The target is a CheY-like receiver domain from Paracoccaceae: MSTLNLAGRRIFVVEDEALLAWDICAQIEACGGVVIGPAMSLAAAHDALQENSDLDGSVLDIRLGKEMAYPLIEPLEHAGVPVVFASSESREGIPSRYAHIPLFRKPIDFRQVAKQLFTGR

The starting binder is a nanobody of 123 residues: QVQLVESGGGLAQAGGSLRLSCAASGRTDSIGSMAWFRQPPGKEREFVAAGLWIGDLTYYADSVKGRFTISRDNAKNTVYLQMNSLKPEDTAVYYCAASRRLFAKPESGFDYWGQGTQVTVSS

Predicted starting complex, target first:
Amino acid sequence: MSTLNLAGRRIFVVEDEALLAWDICAQIEACGGVVIGPAMSLAAAHDALQENSDLDGSVLDIRLGKEMAYPLIEPLEHAGVPVVFASSESREGIPSRYAHIPLFRKPIDFRQVAKQLFTGR
Amino acid sequence: QVQLVESGGGLAQAGGSLRLSCAASGRTDSIGSMAWFRQPPGKEREFVAAGLWIGDLTYYADSVKGRFTISRDNAKNTVYLQMNSLKPEDTAVYYCAASRRLFAKPESGFDYWGQGTQVTVSS
């Protein structure tokens, strides 16, 4: 993997920790992607989904403060938007209905995430 | 081109407050993000805080988190650094910086720099 060019792909980012959100978004932008968000709460993420179409991929933190990101998964998958998790948590706590969603441990290398989001589609 | 001019530096006592301003002029419609850096005496320049020019995301160096706040006034093309609970180790020349990118990396992503303003914090 020598280079990554997202070619303007629109990547939805949900992350409640500002430093991590900025880092993920900077990686996306450096690779030629367009960041949708970052949404730093479940409510902001729902608003962003209602206001934005044509998402090409999504990166979700599992825990958003006291809330979980799981309610975002079904709308995203219904829209055909690939989903990955970015979390410090282990897979053991993830409900089995979401076991098909790839999990990346923080800190994130978006080049590896992009391979998962766009490979096998 | 974008020109950046800092002001508001000076002498403060430990525990005190200062507010720095950075006025942007020129092609300000090309700015994606703004940041503050500082250079302590005898040390390399270090990141302090960054924020979007349009939008609400900000982030801070650990050493200033909870004490410093970056903000902006779009009508005046000005970004601010509110510095509370000042410590002697905050003594430095403070620089305003701007990037055309929305999410510039602190170490290499900033295209435009001000001349700096001195902040000195006495015990």
């Amino acid at each position: 993997m020598s280079t990554l060019n997202l070619a303007g792909r629109r990547i939805f980012v949900v992350e409640d920790e500002a430093l991590l959100a900025w880092d993920i978004c900077a990686q996306i932008e450096a690779c030629g992607g367009v960041v949708i968000g970052p949404a730093m709460s479940l409510a902001a993420a729902h608003d962003a989904l209602q206001e934005n179409s044509d998402l090409d991929g999504s990166v979700l933190d599992i825990r958003l403060g006291k809330e979980m990101a799981y309610p975002l998964i079904e709308p995203l998958e219904h829209a055909g938007v690939p989903v990955v998790f970015a979390s410090s948590e282990s897979r053991e706590g993830i409900p089995s209905r979401y076991a098909h969603i790839p999990l990346f441990r923080k800190p994130i290398d978006f080049r590896q995430v992009a391979k998962q989001l766009f490979t096998g589609r | 081109q974008v020109q950046l001019v800092e002001s508001g530096g000076g002498l403060a006592q430990a525990g005190g407050s200062l507010r720095l301003s950075c006025a942007a002029s020129g092609r300000t419609d090309s700015i994606g993000s703004m940041a503050w850096f500082r250079q302590p005496p005898g040390k390399e320049r270090e990141f302090v805080a960054a924020g979007l020019w349009i939008g609400d995301l900000t982030y801070y160096a650990d050493s200033v988190k909870g004490r410093f706040t970056i903000s902006r006034d779009n009508a005046k093309n000005t970004v601010y650094l509110q510095m509370n609970s000042l410590k002697p180790e905050d003594t430095a020349v403070y620089y305003c910086a701007a990037s055309r990118r929305l999410f510039a990396k602190p170490e290499s992503g900033f295209d435009y720099w001000g001349q700096g303003t001195q902040v000195t914090v006495s015990s």

The site is a helical stretch of the target from Ala18 to Ala30, with Val35 on a strand and Gly37, Pro38 and Met40 in a loop. The binder meets it with all three CDRs, and its Ser33, Ala50, Leu52, Leu57, Tyr59 and Phe103 all lie against the target's Trp22. Numbering is sequential along each chain and follows no antibody scheme. Every structure here is modelled, and every verdict on binding is a prediction drawn from the modelled interface, not a measurement.

We begin in the binder's CDR2 with alanine in place of Gly51, which only grazes the target's Trp22. In this variant, the binder's predicted hold on the target is weaker. The model finds no reliable pose. Glycine may be needed here for its small size or its backbone freedom.

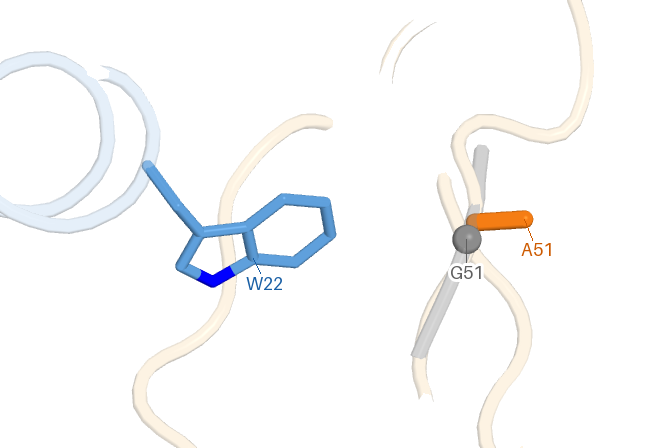
Alanine in place of Gly51 near Trp22, with the old side chain gray, the new one orange and the target's residues blue. These views use one predicted model apiece and draw its polar contacts as dashes; the text goes by what most predictions agree on, which may be fewer bonds.

Tyr59, also in CDR2, rests against the target's Ala18, Leu19 and Trp22. Introducing phenylalanine in its place is expected to lower binding. The binder is no longer placed with confidence. Only the hydroxyl has gone, which suggests that it matters, though tyrosine's packing contacts do not show why.

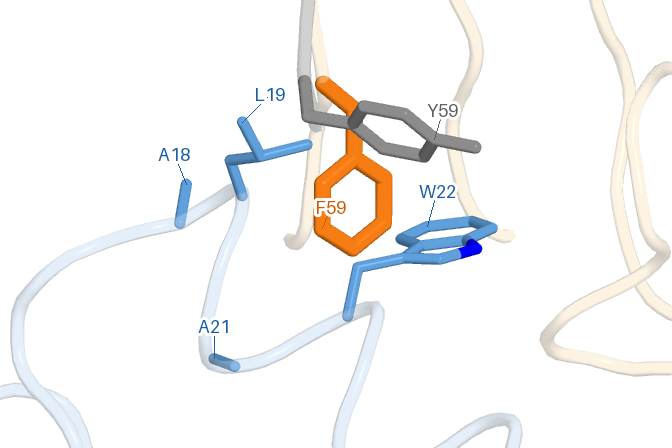
Phenylalanine in place of Tyr59, overlaid on the earlier pose, with the target's Ala18, Leu19, Ala21 and Trp22.

In CDR3, Phe103 lies across the target's Trp22, Cys25, Ala26, Val35 and Pro38, and its backbone hydrogen-bonds to Glu29. With valine in place of Phe103, the binder likely ranks below the best design so far, still the starting one. No dependable pose emerges. Valine is probably unable to span this largely nonpolar patch.

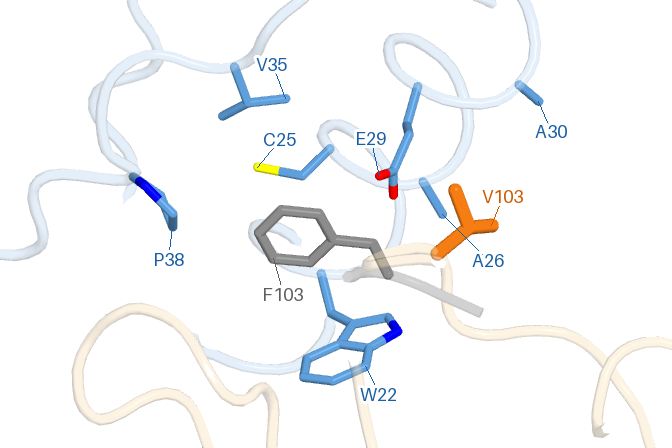
Valine in place of Phe103, overlaid on the earlier pose, with target residues including Trp22, Cys25, Ala26, Val35 and Pro38.

Now consider leucine in place of Phe103, facing the same patch. For the complex, this is predicted to be an affinity-reducing change. Again the pose is uncertain. Leucine reaches farther than valine but lacks a broad, flat face, so hydrophobicity alone seems insufficient.

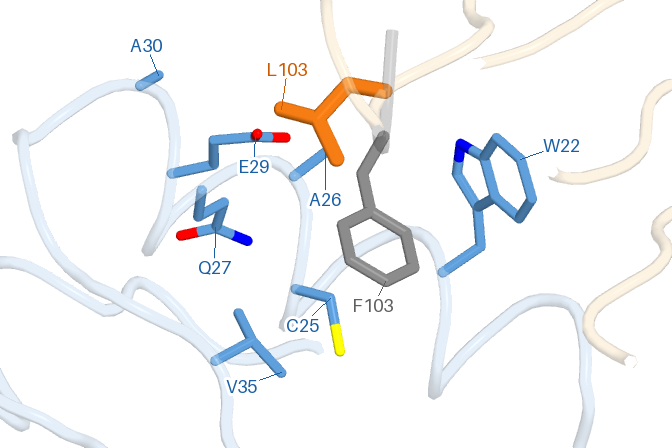
Leucine in place of Phe103, overlaid on the earlier pose, with target residues including Trp22, Cys25, Ala26 and Val35.

Thr58 in CDR2 makes only glancing contact with the target's Ala18. Were the binder to take on alanine in place of Thr58, the predicted result would be an improvement in binding. Alanine touches Ala18 just as lightly, but over in CDR3, Lys105 gains a salt bridge to the target's Asp23. The benefit may therefore be indirect, through a small adjustment in how the loops sit. This becomes the best design so far, and later variants keep Ala58.

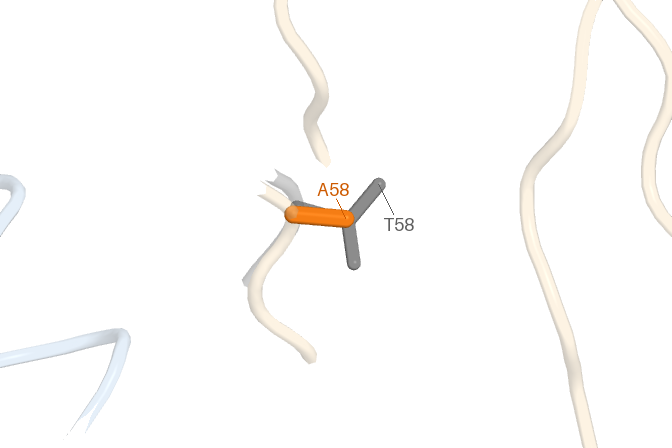
Alanine in place of Thr58, with no target residue close enough to be drawn.

Next comes arginine in place of Tyr59, whose ring still meets the target's Ala18, Leu19 and Trp22. In this variant, the modelled hold on the target is far weaker. No convincing complex forms. A flexible, charged side chain is presumably a poor substitute for a ring against these nonpolar neighbours.

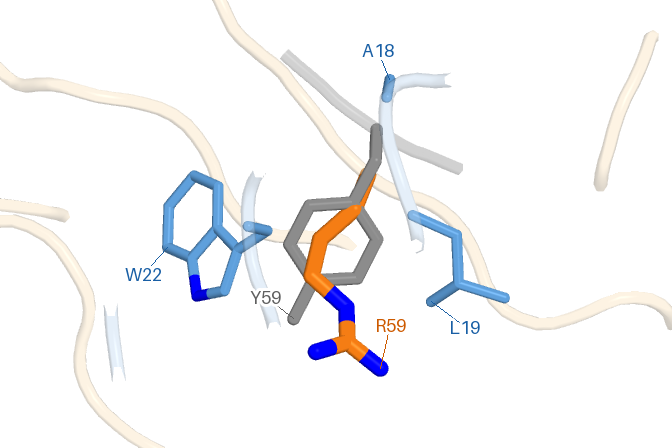
Arginine in place of Tyr59, with the target's Ala18, Leu19 and Trp22.

Phe103 still covers its patch, and its backbone now hydrogen-bonds to the target's Trp22 as well as Glu29. Introducing methionine in place of Phe103 is expected to lower binding sharply. The model cannot settle on a pose. Methionine has length and is nonpolar, so this result, with those for valine and leucine, points to a need for the rigid aromatic ring.

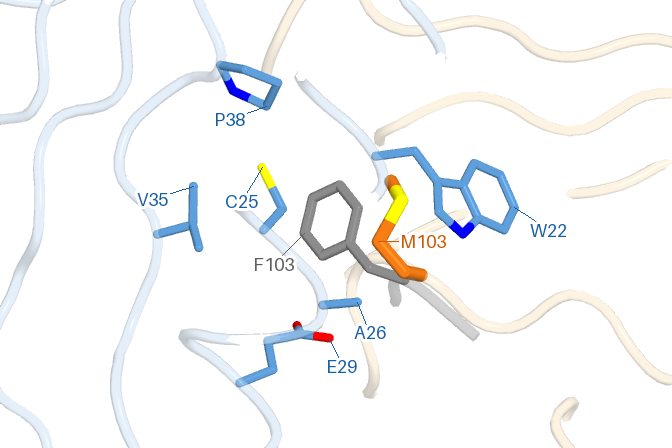
Methionine in place of Phe103, with the target's Trp22, Cys25, Ala26, Glu29, Val35 and Pro38.

Tryptophan in place of Tyr59 presents a larger ring system where tyrosine meets the target's Ala18, Leu19 and Trp22. With this mutation, the binder likely ranks far below the best design so far. Its placement is unreliable, perhaps because the indole is too bulky. Since phenylalanine and arginine also lose ground, the position seems to favor tyrosine's particular combination of size, ring and hydroxyl.

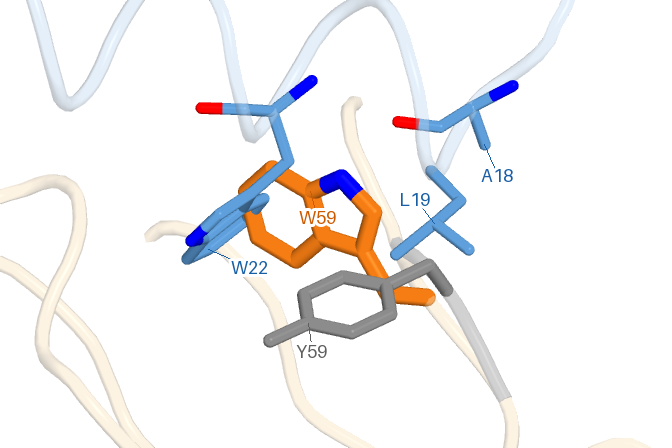
Tryptophan in place of Tyr59, overlaid on the earlier pose, with the target's Ala18, Leu19 and Trp22.

Arg101 in CDR3 leans on the target's Glu29. For the complex, histidine in place of Arg101 is computed to be an affinity-reducing change. There is no trustworthy pose to inspect. Histidine is shorter and mostly uncharged, so it may lose both the reach and the general attraction that suit arginine to an acidic neighbour.

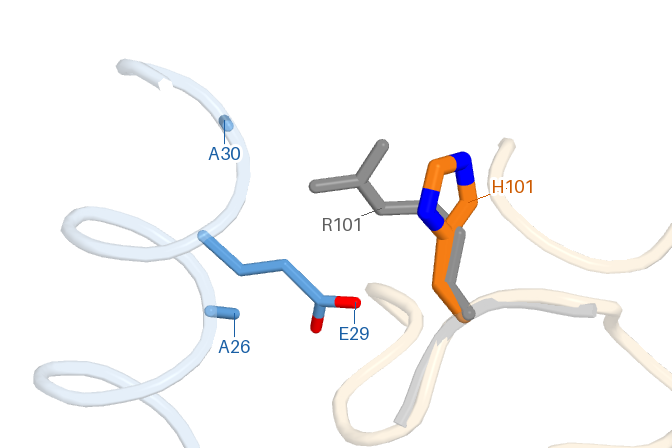
Histidine in place of Arg101, with the target's Ala26, Glu29 and Ala30.

Met34 in CDR1 has no consistent contact with the target. Were the binder to take on valine in place of Met34, the model indicates that binding would improve. Valine makes no lasting contact either, so the interface does not explain the gain. This position usually faces a nanobody's core, where it might influence how the loops are supported. Val34 joins Ala58 in the best design so far.

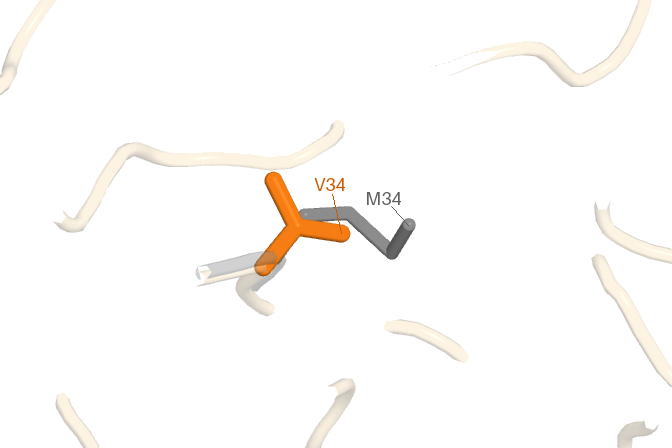
Valine in place of Met34, with no target residue near enough to be drawn.

We return to CDR2 with methionine in place of Gly51, on the fringe of the target's Trp22. In this variant, the binder's computed hold is weaker. Methionine only brushes Trp22, so the added bulk brings no real packing. Together with the alanine result, this suggests that the position is best left without a side chain.

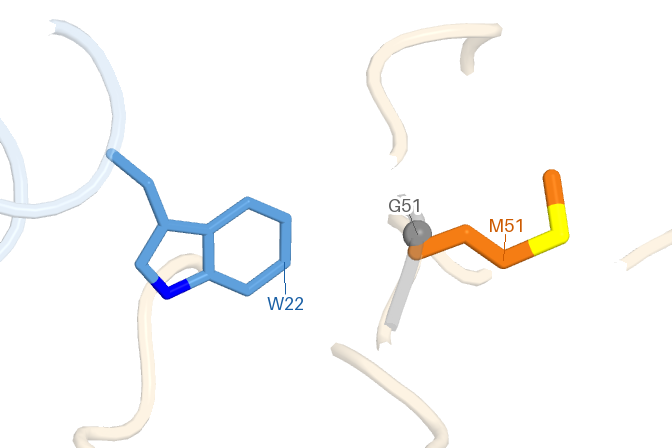
Methionine in place of Gly51, with the target's Trp22.

Its neighbour Ala50 already sits against the target's Trp22. Introducing isoleucine in place of Ala50 is predicted to raise binding. Isoleucine keeps the same partner, and its larger nonpolar side chain plausibly fills the space beside the indole more completely. Ile50 is carried forward with Val34 and Ala58.

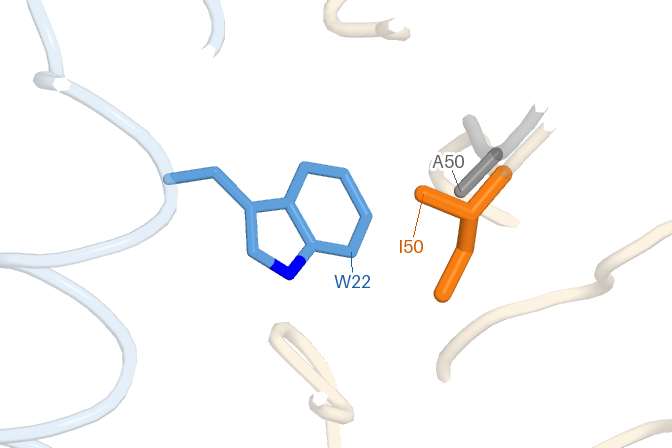
Isoleucine in place of Ala50, with the target's Trp22.

Now take proline in place of Ile50, at that same contact with Trp22. With this mutation, the binder likely ranks far below the best design so far. The model yields no secure pose. Proline has less reach than isoleucine and lacks a backbone NH, so it may both give up packing and distort the strand leading into CDR2.

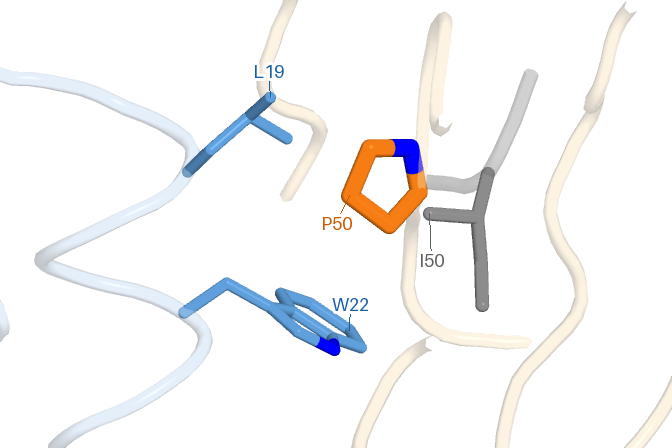
Proline in place of Ile50, with the target's Leu19 and Trp22.

Ala104 in CDR3 hydrogen-bonds to the target's Trp22 through its backbone. For the complex, leucine in place of Ala104 is predicted to be a strongly affinity-reducing change. The binding position becomes uncertain. Leucine could in principle make the same backbone bond, so the likelier problem is that its bulk crowds a closely fitted loop.

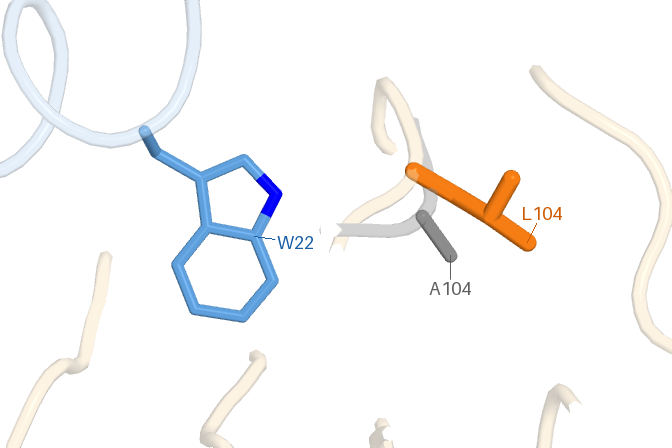
Leucine in place of Ala104, overlaid on the earlier pose, with the target's Trp22.

Leu102 in CDR3 also binds through its backbone, in this case to the target's Glu29. Were the binder to take on arginine in place of Leu102, the expected result would be stronger binding. Arginine retains that bond and adds hydrogen bonds to the target's backbone at Val35 and Gly37. The pose also shifts: the binder's Trp53 comes to rest on Ala18, Ala21 and Trp22, while Ser33 leaves Trp22 and Leu57 leaves both Ala18 and Trp22. The long hydrogen-bond donor probably anchors the loop as leucine cannot, though the repacking may contribute too. Arg102 is kept.

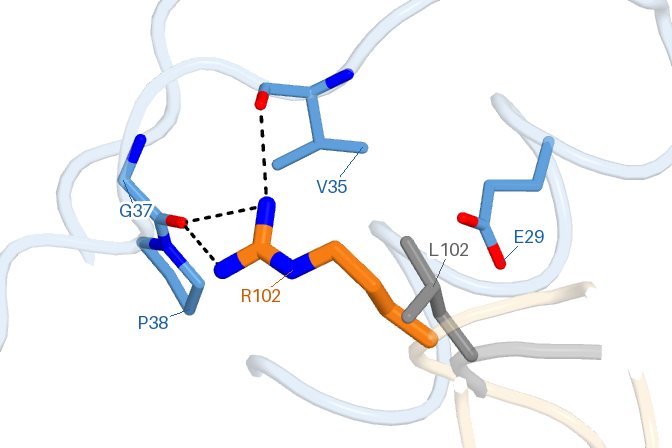
Arginine in place of Leu102, with the target's Glu29, Val35, Gly37 and Pro38.

The best design overall thus carries Val34, Ile50, Ala58 and Arg102. It has a confidently modelled interface and is predicted to bind far better than the starting design.

Its sequence is: QVQLVESGGGLAQAGGSLRLSCAASGRTDSIGSVAWFRQPPGKEREFVAIGLWIGDLAYYADSVKGRFTISRDNAKNTVYLQMNSLKPEDTAVYYCAASRRRFAKPESGFDYWGQGTQVTVSS

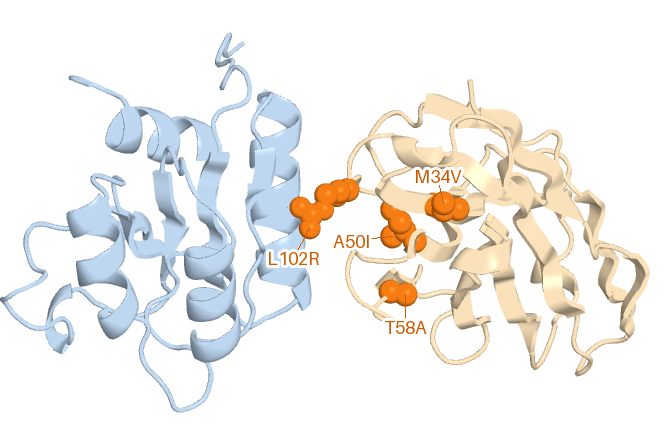
The whole final complex, with the target pale blue, the binder pale orange and the side chains that differ from the start as orange spheres.

What does this target want from a binder? Above all, the predictions favor close nonpolar packing around its Trp22. The binder's Ile50, Leu52, Trp53, Tyr59, Phe103, Lys105 and Pro106 provide it, with Trp53 extending to the target's Pro38 and Met40. Among the residues tried, binder position 103 prefers phenylalanine, position 59 tyrosine, and position 50 the nonpolar bulk of isoleucine.

Around this core, the predictions favor long, basic side chains on the binder: Arg101 beside the target's Glu29, Arg102 reaching the backbone of Val35 and Gly37, and Lys105 paired with Asp23. Backbone hydrogen bonds from binder residues 102 to 104 fasten CDR3 to Glu29 and Trp22. Valine at 34 and alanine at 58 are also favored, apparently for indirect reasons.

The changes to avoid, by these predictions, are a side chain at the binder's Gly51, proline at 50, histidine at 101, leucine's bulk at 104, phenylalanine, arginine or tryptophan at 59, and aliphatic replacements for the ring of Phe103.